The starting design is a nanobody that lies across several helices of calmodulin-A-like isoform X1 from Rhopilema esculentum.

Target: MLDATRREKLSEEQLREFHDAFCAFDRRQAGYILNTDIKQVMRSLGFNPTEQEVDNMCMKVDNDGNGQVDFNEFIDLMLELENPELDQQSYLDTFRAFDNTGKGYIQASLIREILLDVMGQREKDKQHIIRVFQLDKDRKVNFEEFKLMIAST

Starting nanobody: QVQLQESGGGLVQPGGSLRLSCAASGSIYTPVLMGWYRQAPGKQREQVATITSAGRTNYADSVKGRFTISRDNAKNTVYLQMNSLKPEDTAVYYCNAVSLRPRRGPLLSWGQGTQVTVSS

In silico complex, binder last:
């Protein structure tokens, strides 16, 4: 059972996604998944941890060392490893990394390619963003548009 | 809390080769973009090469044909093969990685840098 503190840190959609992934590996409804399953659970949610990252994460949440991670511990792991800080500098630095020419725009084809490659996002949501922002066109995307696209996700 | 660790730098003769590696850890997302940048003394940091998670690359004109960027998505690691090295390639080389989760915003991280020196 998820406690109220952890529930407050998640959107309803995130909670459903995490819960569904957890339950797919807790088929016996024992209330936990095995440390050996963590990598696959994370991959089903669109993450790609290394073996060392998985080992380190399991050591932090498996207080008893019994090889079992309950849902609350799983949520702690997901929350701890995400960087929740969103600021203008982070958006600007990211935009600049994609703006290879330094001319203040990113080609729409590059953004579309990245969106289609992102795991864990529903295909209809990807197609909606592509349509709304006209990413299937031969066009240039400026910083303000880039920010809106990333923030709306 | 993404950490990037570069390796493979060093001293090399003109015309020589080096292979840089950079592993990203502490992020559970596959970086959508990884890149190599360099900064020579007294100069601004410049983008050398970038590669997307889908394999789309870009190179600075000064390194086209000599440098090759590649990545191993399973290891969240980016590589830079540097051939036909010249003294003007001498710099501290930095890797970076962009992780993007559409509902969470961007996460750009930099490595500490590795020195590449090309001299006789």
């Amino acid at each position: 059972m998820l406690d109220a503190t952890r529930r407050e840190k998640l959107s309803e959609e995130q909670l459903r996604e995490f819960h569904d992934a957890f339950c797919a590996f807790d088929r016996r409804q024992a209330g936990y998944i095995l440390n050996t399953d963590i990598k696959q659970v994370m991959r089903s949610l669109g993450f790609n941890p290394t073996e060392q990252e998985v080992d380190n994460m399991c050591m932090k949440v498996d207080n008893d060392g019994n090889g079992q991670v309950d849902f609350n511990e799983f949520i702690d792991l997901m929350l701890e490893l995400e960087n929740p800080e969103l600021d203008q500098q982070s958006y600007l630095d990211t935009f600049r990394a994609f703006d290879n020419t330094g001319k203040g725009y990113i080609q729409a084809s590059l953004i579309r390619e990245i969106l289609l490659d992102v795991m864990g996002q529903r295909e209809k949501d990807k197609q909606h963003i592509i349509r709304v922002f006209q990413l299937d066109k031969d066009r240039k995307v400026n910083f303000e548009e880039f920010k809106l696209m990333i923030a709306s996700t | 809390q993404v950490q990037l660790q570069e390796s493979g730098g060093g001293l090399v003769q003109p015309g020589g080769s080096l292979r840089l590696s950079c592993a990203a850890s502490g992020s559970i997302y596959t970086p959508v973009l990884m890149g190599w940048y360099r900064q020579a003394p007294g100069k601004q940091r410049e983008q050398v090469a970038t590669i997307t998670s889908a394999g789309r690359t870009n190179y600075a004109d000064s390194v086209k044909g000599r440098f090759t960027i590649s990545r191993d998505n399973a290891k969240n690691t980016v590589y830079l093969q540097m051939n036909s090295l010249k003294p003007e390639d001498t710099a501290v080389y930095y890797c970076n990685a962009v992780s993007l989760r559409p509902r969470r915003g961007p996460l750009l991280s930099w490595g500490q840098g590795t020195q590449v020196t090309v001299s006789s």

All structures and binding outcomes here are predicted by a model rather than measured. Residues are numbered sequentially along each chain, not by an antibody scheme.

In CDR1, V32 rests on target I114, and L33 on target A97 and F98. Framework Q47 hydrogen-bonds to target N100 and the A97 backbone. CDR2 faces a partly acidic helix, where its T52, S53 and R56 hydrogen-bond to target E113, D117 and S109, respectively. In CDR3, L100 meets target I150 and P106 lies against target Y91 and T94, while R103 and R104 form salt bridges with target E17 and E82.

The first step, N58W+R103N, improves predicted binding and becomes the parent, the design on which further mutations are made. In CDR2, W58 keeps the contact with target N100. In CDR3, N103 gives up the salt bridge to target E17 and a backbone hydrogen bond to T153. The nanobody shifts, and its R56 gains a salt bridge to target E113, which may help offset those losses. Neither mutation can be credited alone.

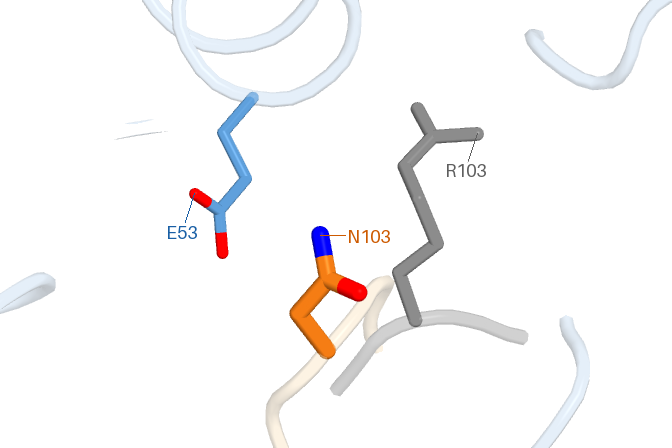
R103N near target E53, with the old binder laid onto the new pose, the old side chain gray, the new one orange and the target blue. Throughout, dashed lines are the polar contacts of just the one model drawn; some don't hold up in repeat predictions, and the text doesn't count them.

With Y29F+R56E+R104L, computed binding goes down and the parent stays. F29 in CDR1 finds target E82, and L104 settles against target E82 and N83. However, E56 replaces the salt bridge to target E113 with two negative charges side by side, a repulsion that plausibly outweighs the new packing.

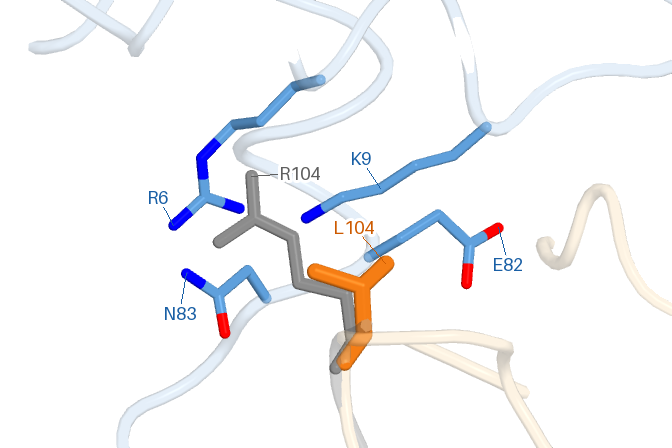
R104L among target R6, K9, E82 and N83.

I28F+R56S+N103G leaves predicted binding about unchanged and is not kept. Position 28 in CDR1, previously without a steady partner, now reaches target M57, K60 and E80, and G103 restores the backbone bond to target T153. S56 loses the salt bridge but hydrogen-bonds to target E113, so gains and losses may cancel.

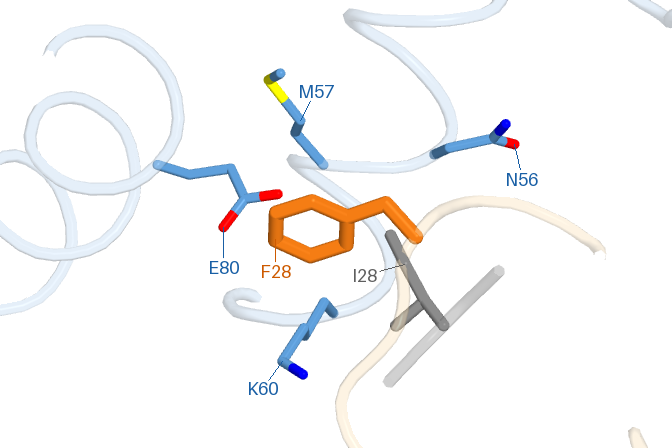
I28F beside target N56, M57, K60 and E80.

Y29W+L100I+N103R outperforms the parent in silico and replaces it. The pose moves: I100 adds target V118 to its contact with I150, binder I28 reaches target M57, and binder V32 trades target I114 for F98. Better hydrophobic packing is a reasonable explanation, since W29 only grazes target E80 and the restored R103 sits near the like-charged target R122. The individual contributions remain unresolved.

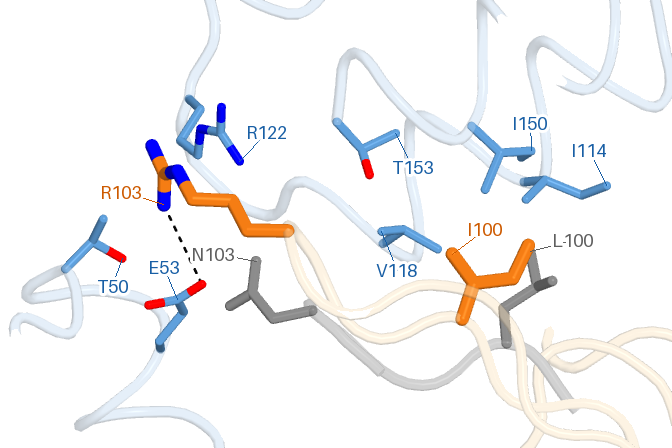
N103R and L100I with target I114, V118, R122, I150 and T153.

The CDR3 pair R101W+P102Y is predicted to bind worse and is discarded. Position 101 stays peripheral, while Y102 exchanges the proline's contact with target V118 for F47, R122 and T153. Binder V32 also leaves target F98. The lost hydrophobic contacts, or the loss of proline's restraint on the loop, may be responsible.

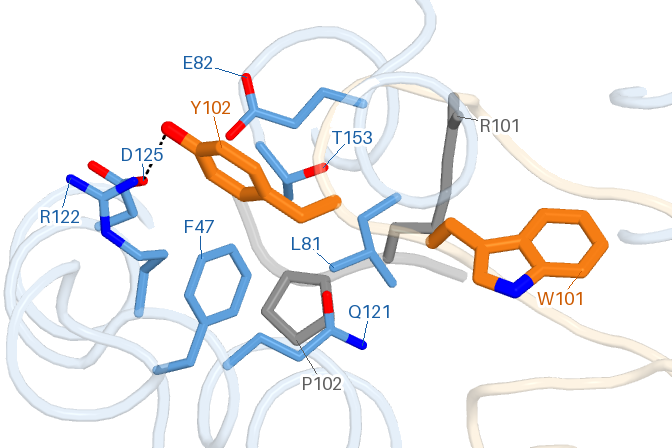
P102Y and R101W with target F47, L81, R122 and T153.

Predicted binding is far weaker for I28S+P106L, so the parent stands. In the parent, I28 lies against target M57 and L77, and P106 against target S90, Y91 and T94. The variant cannot be placed reliably, leaving no new contacts to interpret. Serine removes hydrophobic surface and leucine frees a backbone that proline constrained; either could matter.

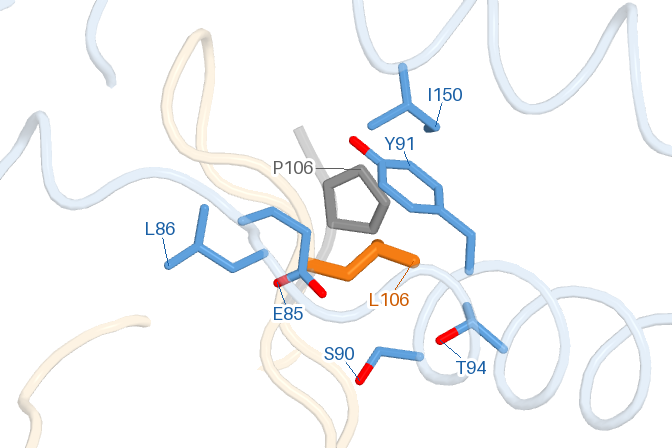
P106L near target L86, S90, Y91 and T94.

R101Y+L108F performs much like the parent in silico and is set aside. Y101 only brushes the target, as arginine did, and F108 in CDR3 meets target D93, as leucine did. Binder R103 gains a hydrogen bond to the target L45 backbone, but packing on target F98 and V118 is reduced. The aromatic rings appear to add little.

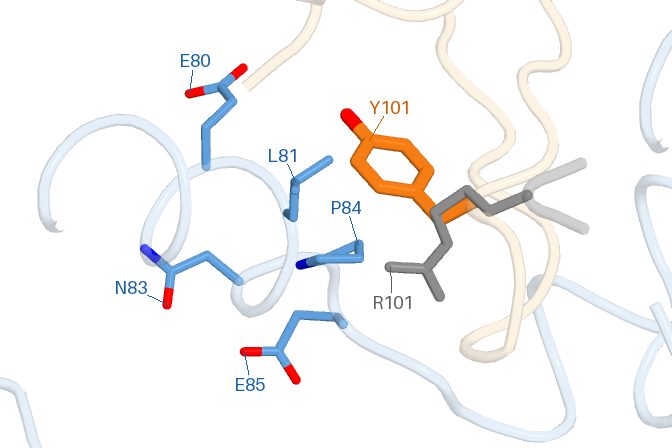
R101Y beside target E80, L81, N83, P84 and E85.

After A54L+R103G, computed binding holds level and the parent is retained. L54 in CDR2 touches target E113 just as alanine did, although the pose shifts. G103 removes the positive charge near target R122 without evident benefit, suggesting that this repulsion costs little.

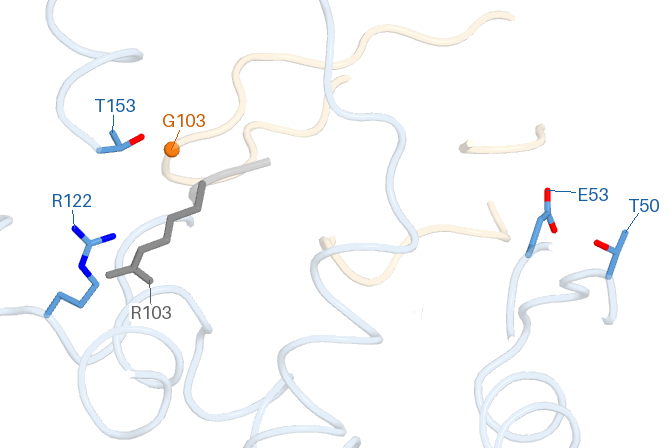
R103G with target T50, E53, R122 and T153.

S27D+L33M+P106R underperforms by a wide margin in silico and is dropped. Parent S27, in CDR1, only skims target E80, whereas L33 and P106 both rest on the target helix spanning S90 to F98. No dependable pose emerges to explain the result, but this is another large loss accompanying replacement of P106.

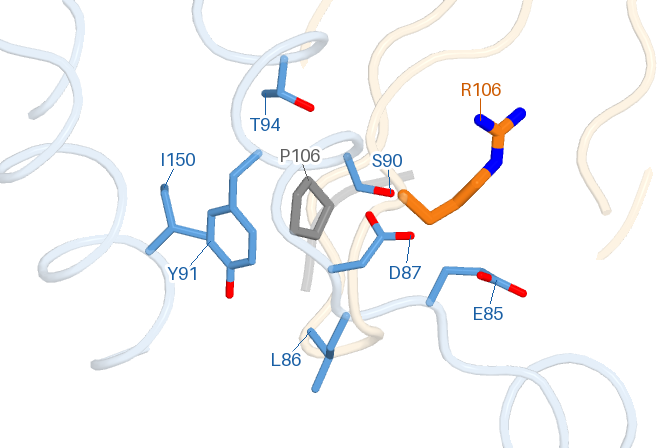
P106R, laid onto the parent's pose, near target L86, S90, Y91 and T94.

For W58Y+R104Y, predicted binding is essentially unchanged, and the parent remains. Y58 preserves the contact with target N100. In a shifted pose, position 104 moves from target L81 and P84 to K9 and N83, hydrogen-bonding to the lysine. That gain may be offset as binder R56 loses its salt bridge and binder I28 leaves target M57.

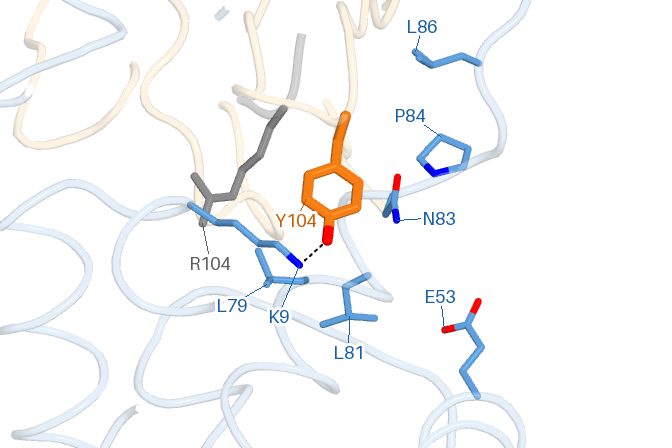
R104Y among target K9, L81, N83 and P84.

R56L+W58S+R104F sharply reduces predicted binding and is rejected. S58 hydrogen-bonds to target N100 and F104 lies against target F47, L81 and E82, so both remain engaged. L56, however, can make neither arginine's salt bridge to target E113 nor its hydrogen bond to S109, and binder T52 and A54 lose that glutamate too. This loosening of CDR2 is the likeliest cause.

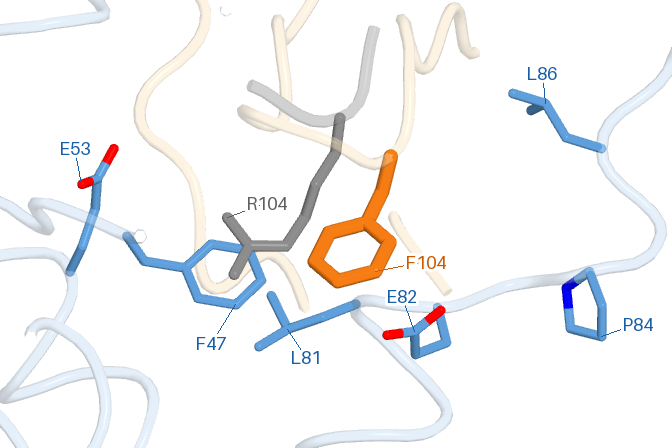
R104F among target F47, L81, E82 and P84.

A54R+R104Y is predicted to bind better and becomes the parent. Where alanine touched only target E113, R54 also reaches L116 and forms a salt bridge with D117, complementing the acidic helix. Y104 keeps target L81 and exchanges P84 for F47, a hydrophobic setting suited to its ring. R104Y brought no gain alongside W58Y, which points toward R54, although the tyrosine sits differently here and may contribute.

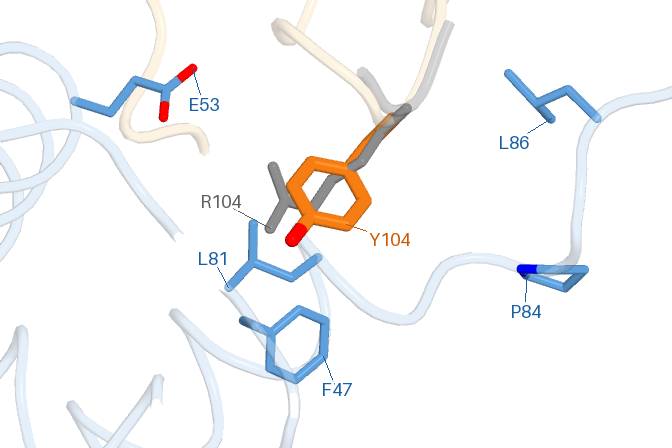
R104Y with target F47, L81, P84 and L86.

The CDR1 step G26M+S27G makes no appreciable difference to computed binding and is not carried forward. Both positions previously skirted target E80. M26 now rests against target K60 and makes a backbone hydrogen bond with it, while G27 stays marginal. Extra contact at this rim seems to count for little.

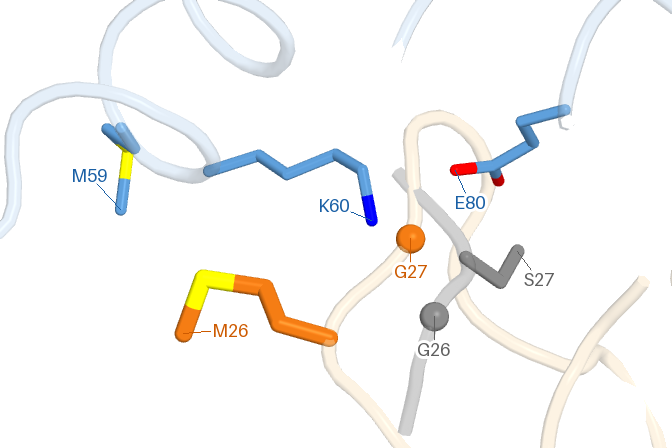
G26M and S27G near target M59, K60 and E80, with the old binder laid onto the new pose.

G26D+S53Y roughly matches the parent in silico and does not replace it. D26 gains a backbone hydrogen bond with target K60. Y53 lies against target D117 in place of serine's hydrogen bond, and binder V32 loses target F98. The serine's bond therefore looks dispensable, at least with R54 next to it.

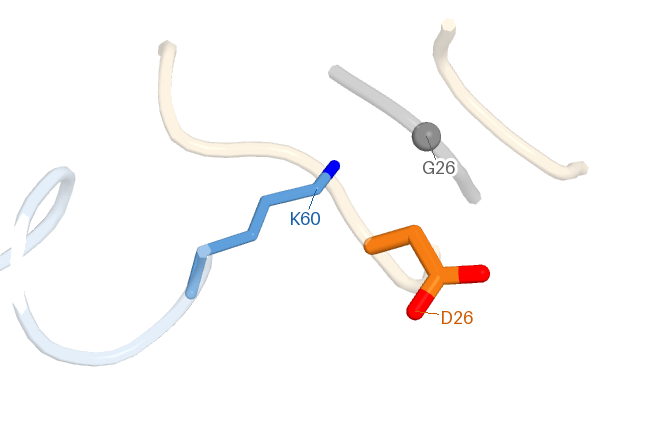
G26D beside target K60.

With R54K+G105W+P106K, computed binding goes down steeply, and the parent is kept. K54 touches target D117 but lacks the salt bridge. In CDR3, W105 reaches target I114, F146 and I150, where glycine made little contact of any kind, yet the pose shifts and binder I100 loses target I150. K106 only grazes target S90 and T94, giving up proline's seat on L86, Y91 and T94. Any of the three mutations could contribute, though the result fits the earlier replacements of P106.

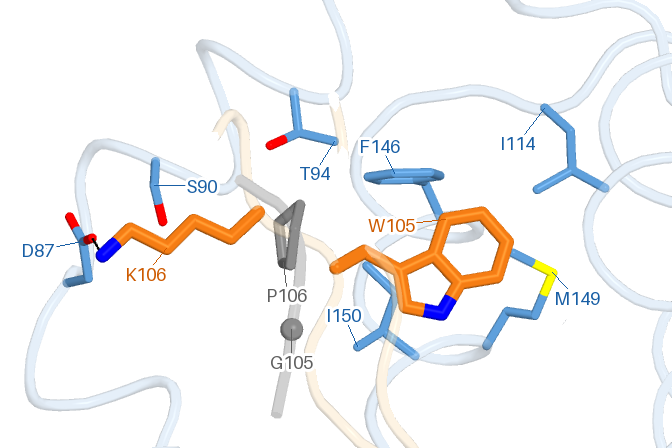
G105W and P106K with target S90, T94, I114, F146 and I150.

The best design overall carries Y29W+A54R+N58W+L100I+R104Y. Its predicted binding is far stronger than that of the starting nanobody, and its interface is modelled with moderate confidence.

Final nanobody: QVQLQESGGGLVQPGGSLRLSCAASGSIWTPVLMGWYRQAPGKQREQVATITSRGRTWYADSVKGRFTISRDNAKNTVYLQMNSLKPEDTAVYYCNAVSIRPRYGPLLSWGQGTQVTVSS

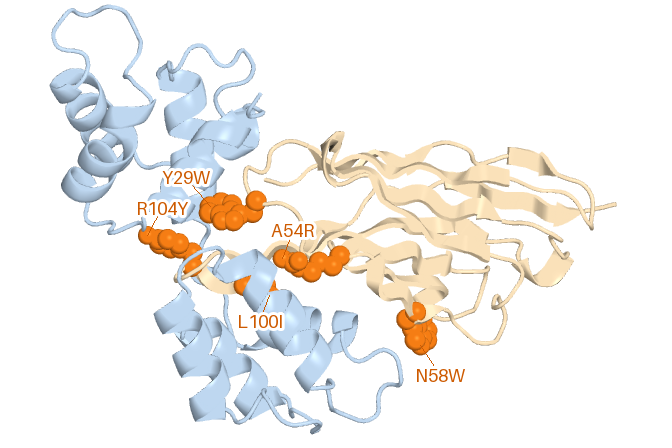
The final complex, with the target pale blue, the nanobody pale orange and the side chains that differ from the start as orange spheres.

The predictions favor a binder that meets the target's E113 and D117 helix with positive charge and hydrogen bonds, supplied here by R54, R56 and T52. Serine appears tolerable at binder position 56, whereas glutamate and leucine both occur in variants with weaker predicted binding. Elsewhere they favor hydrophobic side chains: I100 and P102 on target V118, V32 and L33 on target F98, and W29 and Y104 around target L81. Binder Q47 and an aromatic residue at position 58 cover target N100.

Added bulk at binder positions 26, 101 and 108 brings no predicted gain in the combinations tried. Above all, the predictions favor keeping P106 against target Y91 and T94: although it is never mutated alone, every variant that replaces it is predicted to bind far worse.